Fitting a Helical Minibinder to an AsnC Family Regulator

A methionine at the start of a helix offers a binder two things: a flexible nonpolar side chain to pack against and a backbone available for hydrogen bonding. Such a residue lies in the site considered here, on an AsnC family transcriptional regulator. All structures and changes in binding described below come from computation, not from experiment.

Target sequence: MKYPRNAASTRGARHLDNFDRAILRILQENNQTPQRQIAERVHLSAAAVQRRIAAMEDSGVIAANVAIVSPDVFHPAITIVVEVHLTSDRSTVVEPAKALFRGTKEIQQCYFVTGAGGFIMVIVVPSMTHYEALARRLFADNESVTTYRSLVVLDRVKSGTAIEIPMDE

Starting binder sequence: SREREREREKAFEMILEEILRLLAEYRREIKKYDEDSREYRFYKDSIAFLERVFDDAYNYYEKRRR

Predicted starting complex, target first:
Amino acid sequence: MKYPRNAASTRGARHLDNFDRAILRILQENNQTPQRQIAERVHLSAAAVQRRIAAMEDSGVIAANVAIVSPDVFHPAITIVVEVHLTSDRSTVVEPAKALFRGTKEIQQCYFVTGAGGFIMVIVVPSMTHYEALARRLFADNESVTTYRSLVVLDRVKSGTAIEIPMDE
Amino acid sequence: SREREREREKAFEMILEEILRLLAEYRREIKKYDEDSREYRFYKDSIAFLERVFDDAYNYYEKRRR
Repeated sequence: MKYPRNAASTRGARHLDNFDRAILRILQENNQTPQRQIAERVHLSAAAVQRRIAAMEDSGVIAANVAIVSPDVFHPAITIVVEVHLTSDRSTVVEPAKALFRGTKEIQQCYFVTGAGGFIMVIVVPSMTHYEALARRLFADNESVTTYRSLVVLDRVKSGTAIEIPMDE
Repeated sequence: SREREREREKAFEMILEEILRLLAEYRREIKKYDEDSREYRFYKDSIAFLERVFDDAYNYYEKRRR
């Protein structure tokens, strides 16, 4: 699958005006907000709102439109934060690890990070038994992994993807 | 809310019960392997991890007693 975005067409976030930014704030709160309601709140026509949203979707400013499923729906869902360190920072080791983690359904988020020398990831599983088997395959039995540290989440104090959207100068 | 707090407490108790069952299983399983095997290392590390998770979760729950 090819990446959908074209570098030549990414005139992007630097060209977003305050109407675009206000629309984005509303959509981050509730993506189902009716366009006429958005239009009233930002003082544009519904047609103008629709065109701006479509343009932001086409350009990748709006990266995705998805439902966020509560992890609490499937009790007892367990969230674990994992720090992982590889044997080497060479691309021949790192890129296969990225591919493995990208392809692992239980990994909700995965970041290759500075300072820690590896990955930080968020894993969601249906049980500790499931996690132990998964950790064995991904980490303990993985020759590319030197160490890993698992931290079971006691409380999801704040978890989301929203970003602060600044005003245009 | 109060409903979400009760649901969280129930999930918590289920996790702690599962950890105790895993600890019992792993303490039996580790005896089957040589101390220099990868399997022994996994069970040893997992037992330590599960014990820490139990202690941390139990202490957190006790501080929030109603």

The binder has 66 residues, and every higher residue number below belongs to the target. On the binder's first helix, Glu18 and Leu22 meet that methionine, Met128, and its neighbor Thr129, while Ile15 rests on Ile78. On the second, Phe49 lies among Met128, Tyr131, Ser150 and Val152, where a target helix meets a strand. Val53 and Tyr60 continue toward Val152 and Leu154, and in the other direction Ser46 and Phe42 reach Glu132 and Arg136. Each candidate is compared with the working design, the best so far.

The first candidate, p.Arg8Ile, is predicted to be damaging. Binder Arg8 only grazes target Asp155, and with isoleucine the binder cannot be placed reliably. Losing a positive charge near an acid may matter, but so faint a contact is weak evidence.

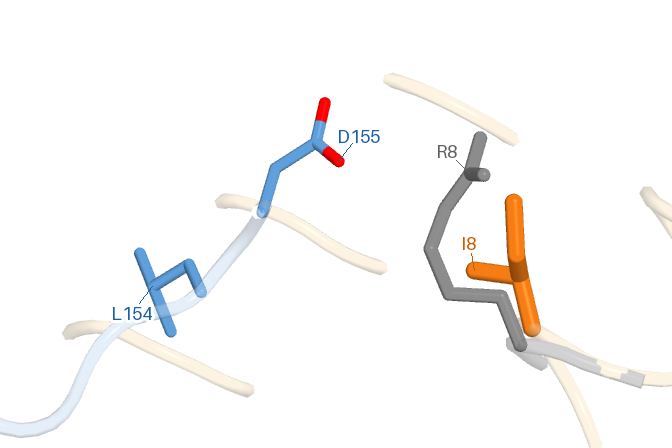
The change p.Arg8Ile near target Leu154 and Asp155, with the old side chain gray, the new one orange and target residues blue. Throughout, dashed lines are the polar contacts of just the one model drawn; some don't hold up in repeat predictions, and the text doesn't count them.

Next, p.Phe49Tyr + p.Val53Ile comes out behind in the prediction. Both original side chains touch target Val152, and the candidate has no dependable bound structure. An added hydroxyl or methyl group may crowd this patch, though their effects cannot be separated.

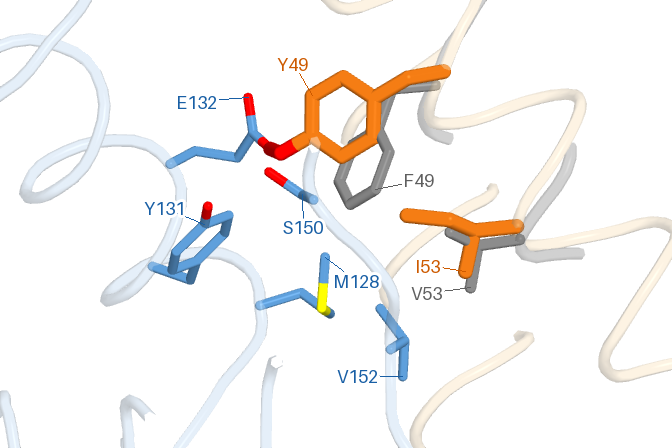
The changes p.Phe49Tyr + p.Val53Ile beside target Met128, Tyr131, Ser150 and Val152.

With p.Ile19Ala + p.Leu22Gly, the prediction is severely damaging. Binder Leu22 covers target Met128 and Thr129, and Ile19 brushes Met128. No clear binding arrangement survives their shortening, plausibly because nonpolar surface is lost and glycine loosens the helix.

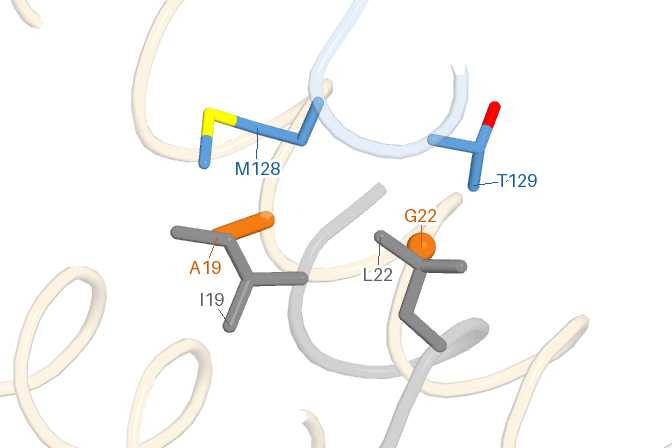
The changes p.Ile19Ala + p.Leu22Gly opposite target Met128 and Thr129.

The single change p.Asn59Ala falls far behind in the prediction. Asn59, on the binder's second helix, has no lasting contact with the target, yet the alanine version cannot be positioned with confidence. The contacts do not explain this result.

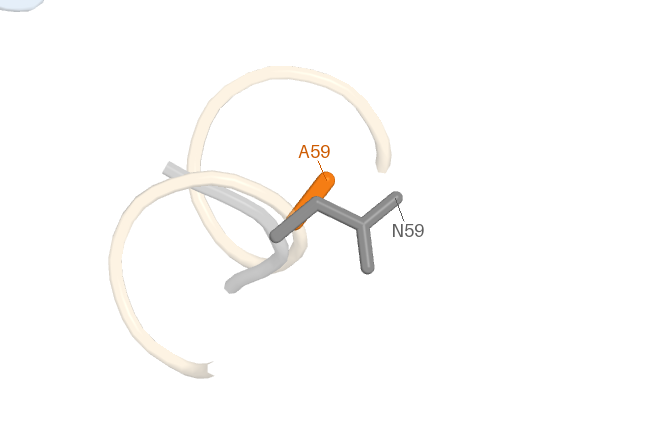
The change p.Asn59Ala, overlaid on the working design's pose.

The pair p.Glu18Tyr + p.Asp56Glu is predicted to be highly damaging. Binder Glu18 hydrogen-bonds to the backbone of Met128 and Thr129 and to the Thr129 side chain, whereas Asp56 merely skims Leu154. A carboxylate suits the exposed amides at the start of a helix, and tyrosine is a poor mimic. That may explain why this candidate's placement is uncertain, although neither change is tested alone.

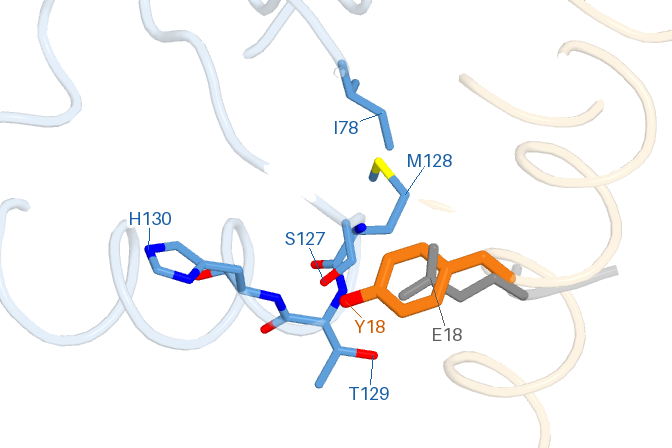
The change p.Glu18Tyr, overlaid on the working design's pose near target Ser127, Met128 and Thr129.

For p.Arg8Leu + p.Tyr60Val, the candidate comes out far behind in the prediction. Binder Tyr60 lies against target Leu154, and Arg8 sits at the edge of Asp155. No trustworthy complex emerges afterward. Valine may be too short to reach Leu154, and the charge at position 8 is again removed.

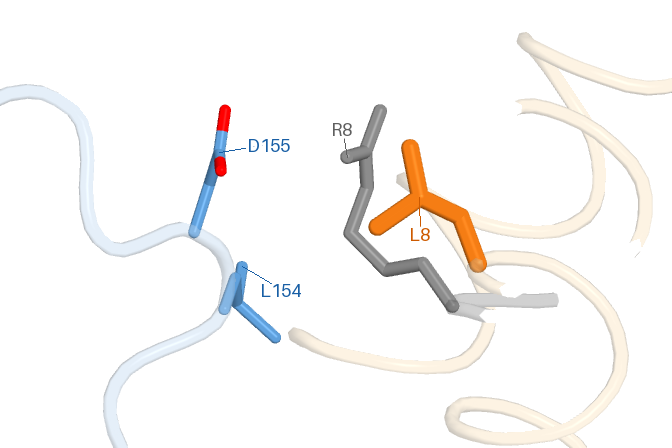
The change p.Arg8Leu, superimposed on the working design's pose beside target Leu154 and Asp155.

The change p.Ala24Ser is predicted to be advantageous. Neither residue at this first-helix position holds a contact with the target. Elsewhere, binder Glu18 gains a hydrogen bond to Ser127, Ile19 settles against Met128, and Tyr60 bonds to Asp155. The benefit appears indirect, and the contacts do not reveal how serine produces it. Ser24 enters the working design.

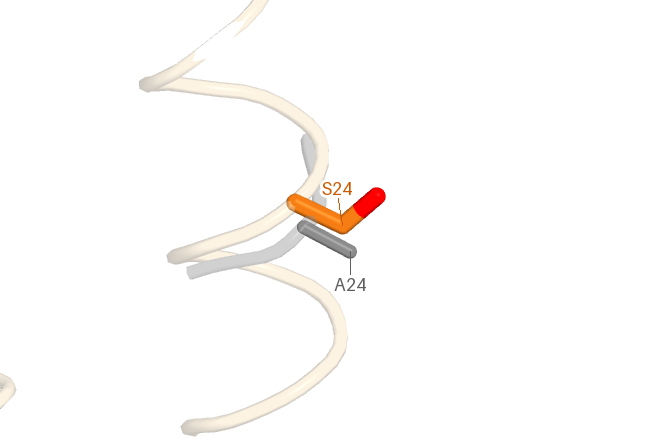
The change p.Ala24Ser, with no target residue close enough to draw.

On this background, p.Phe49Gln comes out behind in the prediction. Glutamine trades the ring's packing for hydrogen bonds to the backbone of target Tyr148 and Ser150 and to the Ser150 side chain. Binder Ile19 and Tyr60 lose their new contacts, and Arg52 approaches the similarly charged Arg149. Polar bonds seem not to repay the loss of buried aromatic surface.

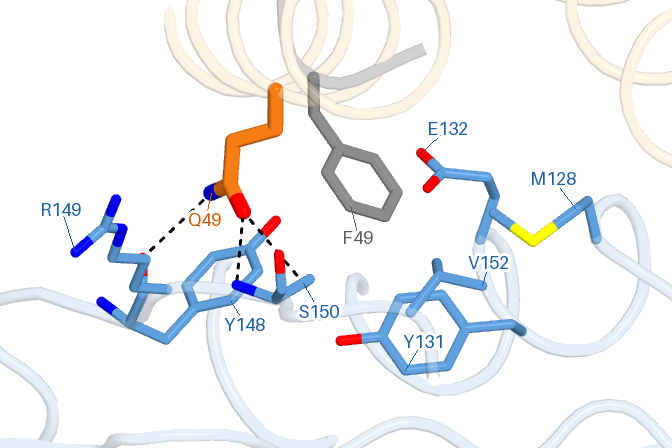
The change p.Phe49Gln among target Met128, Tyr131, Tyr148, Arg149 and Ser150.

The combination p.Tyr26Gln + p.Phe42Tyr is predicted to be damaging. Binder Tyr42 keeps the packing on Arg136 and Ala140 and adds a hydrogen bond to Glu132. However, Gln26 scarcely reaches Glu132, on which Tyr26 rested, and Ser46 loses its bond to that glutamate. The losses around Glu132 may outweigh the gain.

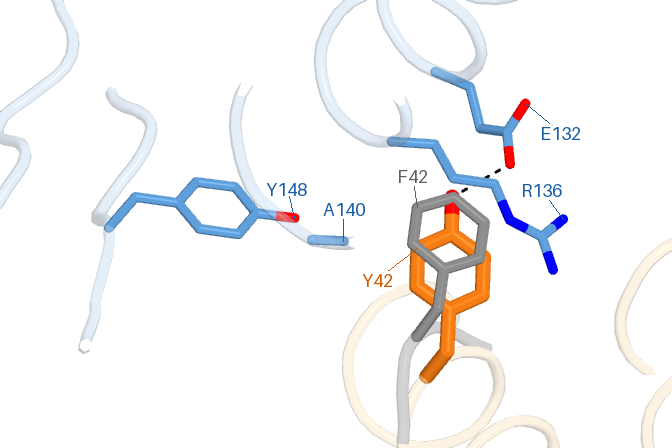
The change p.Phe42Tyr with target Glu132, Arg136, Ala140 and Tyr148.

The prediction puts p.Leu22Tyr + p.Phe49Leu far behind. Both original binder residues lean on target Met128, and the candidate finds no convincing position. Enlarging one side chain while shrinking the other may spoil the fit around the methionine.

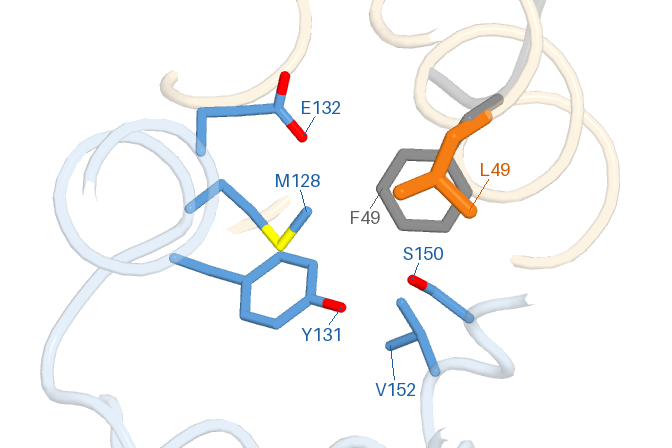
The change p.Phe49Leu, laid onto the working design's pose near target Met128, Tyr131, Ser150 and Val152.

Introducing p.Glu18Leu + p.Leu22Ser is predicted to be severely damaging. Leucine cannot supply the side-chain hydrogen bonds that binder Glu18 makes to target Ser127 through Thr129, and serine offers little of the nonpolar surface of Leu22. The bound geometry is unresolved, but reversing the polar and nonpolar roles probably mismatches the site.

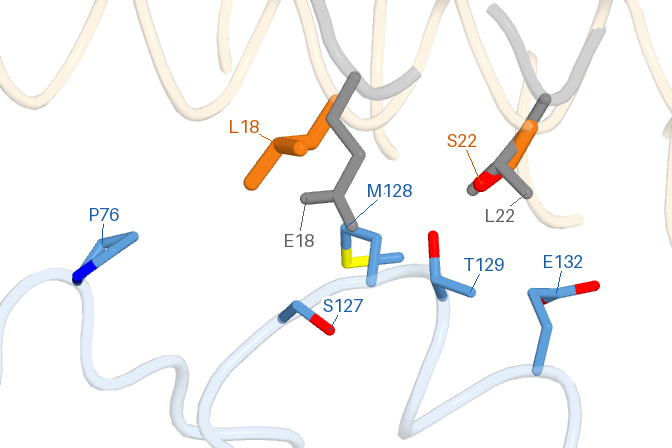
The changes p.Glu18Leu + p.Leu22Ser, overlaid on the working design's pose by target Ser127, Met128 and Thr129.

The candidate p.Ala11Ser + p.Val53Trp comes out far behind in the prediction. Binder Ala11 fits against target Pro76 and Val53 against Val152, but no reliable contacts can be assigned to their replacements. Tryptophan may be too bulky, and serine adds polarity to a nonpolar contact.

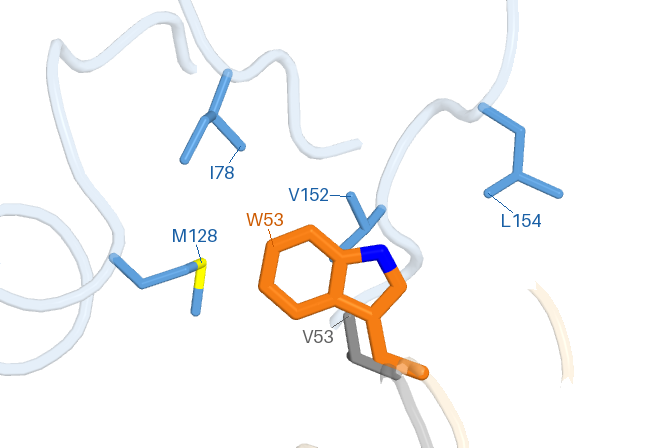
The change p.Val53Trp near target Ile78, Met128, Val152 and Leu154.

With p.Glu39Asp + p.Ala57Leu, the candidate comes out ahead in the prediction. Binder Glu39 hardly engages target Arg136, whereas the shorter Asp39 forms a salt bridge with it. Farther along the second helix, Leu57 packs against Leu154, which alanine only just reached. Binder Tyr26 also gains a hydrogen bond to Glu132. Charge pairing, fuller packing or both could be responsible, and both changes join Ser24 in the working design.

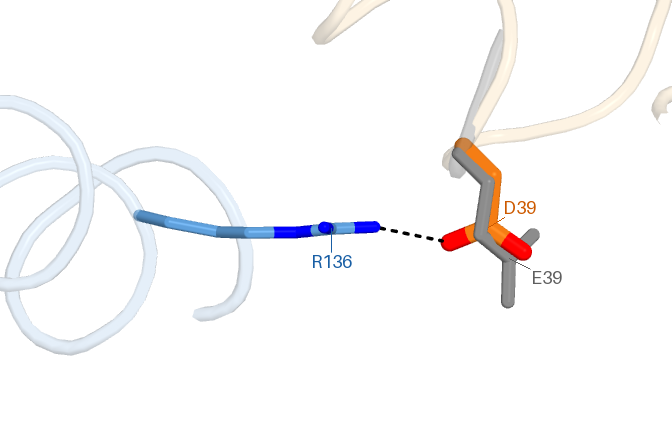
The change p.Glu39Asp beside target Arg136.

The charge reversal p.Arg4Glu is predicted to be tolerated, leaving the candidate about level. Neither residue makes a persistent target contact, which fits the neutral result. Binder Arg38 gains a salt bridge to Glu143 while Ile19 loses its packing on Met128. The working design keeps Arg4.

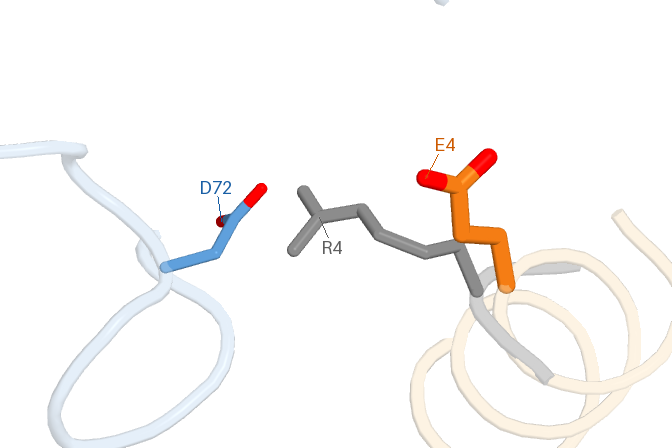
The change p.Arg4Glu with target Asp72.

On its own, p.Phe49Leu is predicted to be damaging. Leucine retains the contact with target Ser150 but gives up Met128, Tyr131 and Val152, and binder Tyr26 loses its bond to Glu132. Nonpolar character alone seems insufficient without the breadth of the ring.

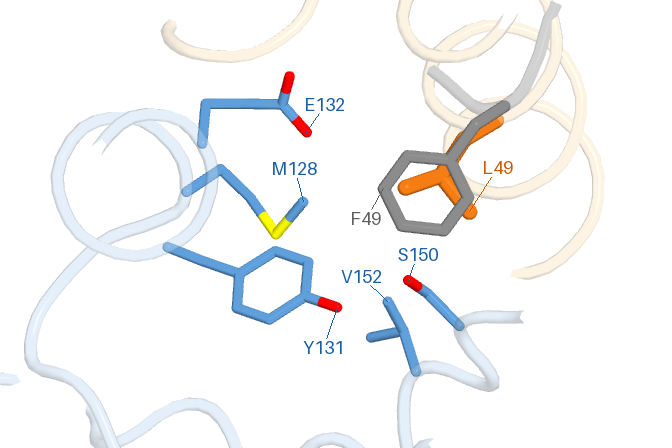
The change p.Phe49Leu among target Met128, Tyr131, Ser150 and Val152.

In the prediction, p.Ile15Leu + p.Leu22Pro lands far behind. Binder Leu15 preserves the packing on Ile78, but Pro22 barely reaches Met128 and Thr129. Glu18 gains contact with Ile78 while losing its packing on Met128 and its bonds to Ser127 and the Thr129 backbone. Distortion of the first helix by proline is a likely cause, though it is not isolated here.

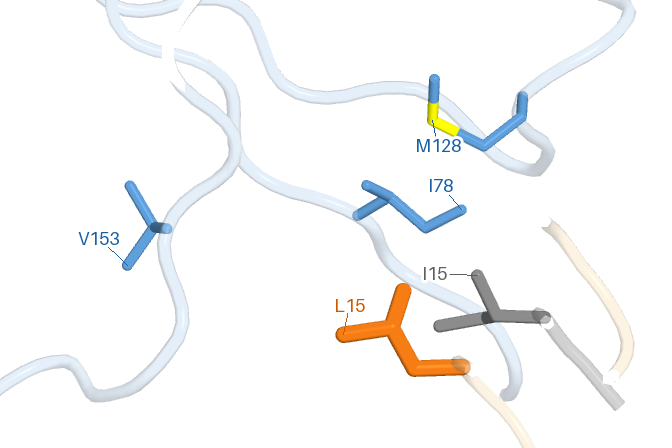
The change p.Ile15Leu with target Ile78, Met128 and Val153.

The pair p.Ala11Met + p.Phe49Ser is predicted to be strongly damaging. Binder Met11 exchanges alanine's fit against Pro76 for a glancing contact with Ala77, and Ser49 only brushes Tyr148 and Ser150. Although Phe12 and Ile15 gain packing, Tyr43 loses a bond to Arg136 and Leu57 its hold on Leu154. Serine probably leaves the ring's space unfilled, and methionine may add to the cost.

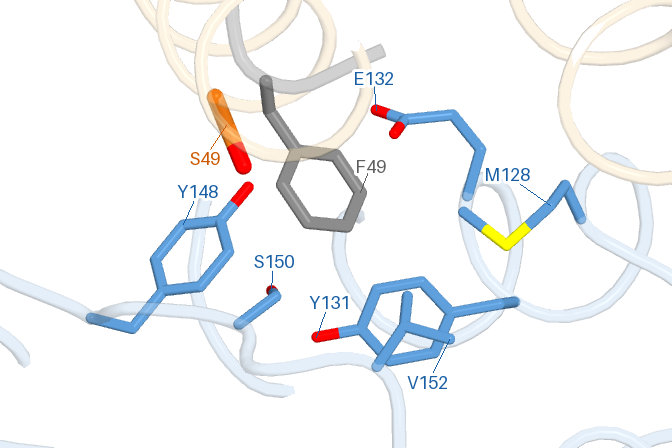
The change p.Phe49Ser near target Met128, Tyr131, Tyr148, Ser150 and Val152.

The candidate p.Phe49Asp + p.Val53Met comes out far behind in the prediction. Binder Met53 extends valine's contact with Val152 to Met128 and Ser150. Asp49 hydrogen-bonds to Ser150 but puts a negative charge near Glu132, while Arg52 nears Arg149 and Glu18 loses bonds to Ser127 and the Thr129 backbone. Repulsion and loss of the ring plausibly outweigh methionine's wider reach.

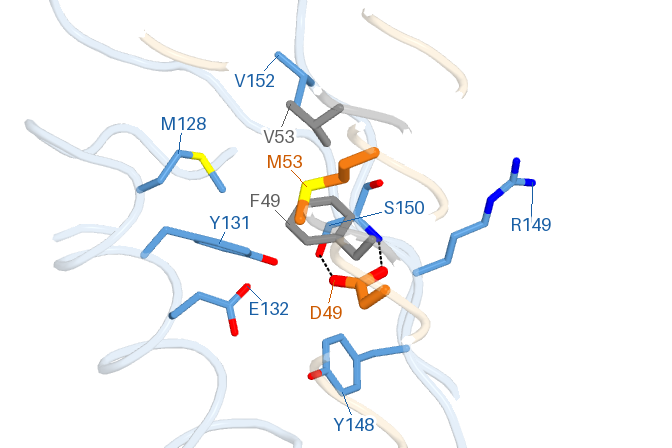
The changes p.Phe49Asp + p.Val53Met with target Met128, Glu132, Arg149, Ser150 and Val152.

The best design overall carries p.Ala24Ser + p.Glu39Asp + p.Ala57Leu. It comes out far ahead of the starting binder in the prediction, and its interface is modelled with confidence.

Final binder sequence: SREREREREKAFEMILEEILRLLSEYRREIKKYDEDSRDYRFYKDSIAFLERVFDDLYNYYEKRRR

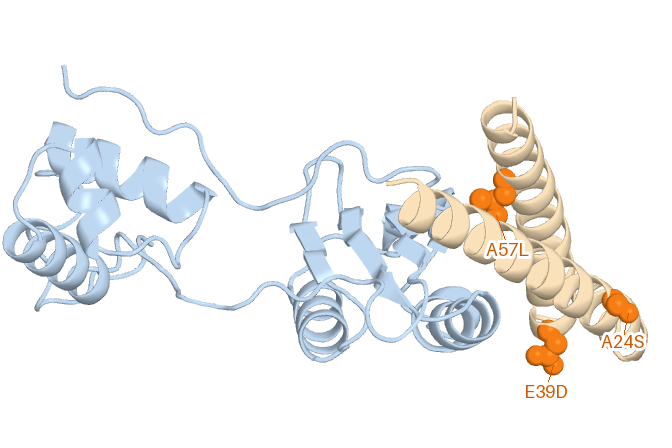
The whole final complex, with the target pale blue, the binder pale orange and the side chains that differ from the start as orange spheres.

Against this target, the predictions favor a binder that surrounds Met128. Binder position 18 calls for glutamate to bond to the start of the target helix, position 22 for leucine to cover Met128 and Thr129, and position 49 for phenylalanine to span helix and strand. Nonpolar side chains of matching size extend this core, with Ala11 on Pro76, Ile15 on Ile78, Ile19 on Met128, Val53 on Val152, and Leu57 and Tyr60 on Leu154. At the charged edge, the favored design offers the hydroxyls of Tyr26 and Ser46 to Glu132, and meets Arg136 with Asp39, Phe42 and Tyr43.

The predictions disfavor smaller or polar residues at position 49, as well as combinations that remove the carboxylate at 18, replace the leucine at 22 or enlarge position 53. They also favor keeping binder Arg8, Ser24 and Asn59, which hardly touch the target if at all, so positions outside the interface cannot be assumed free to change.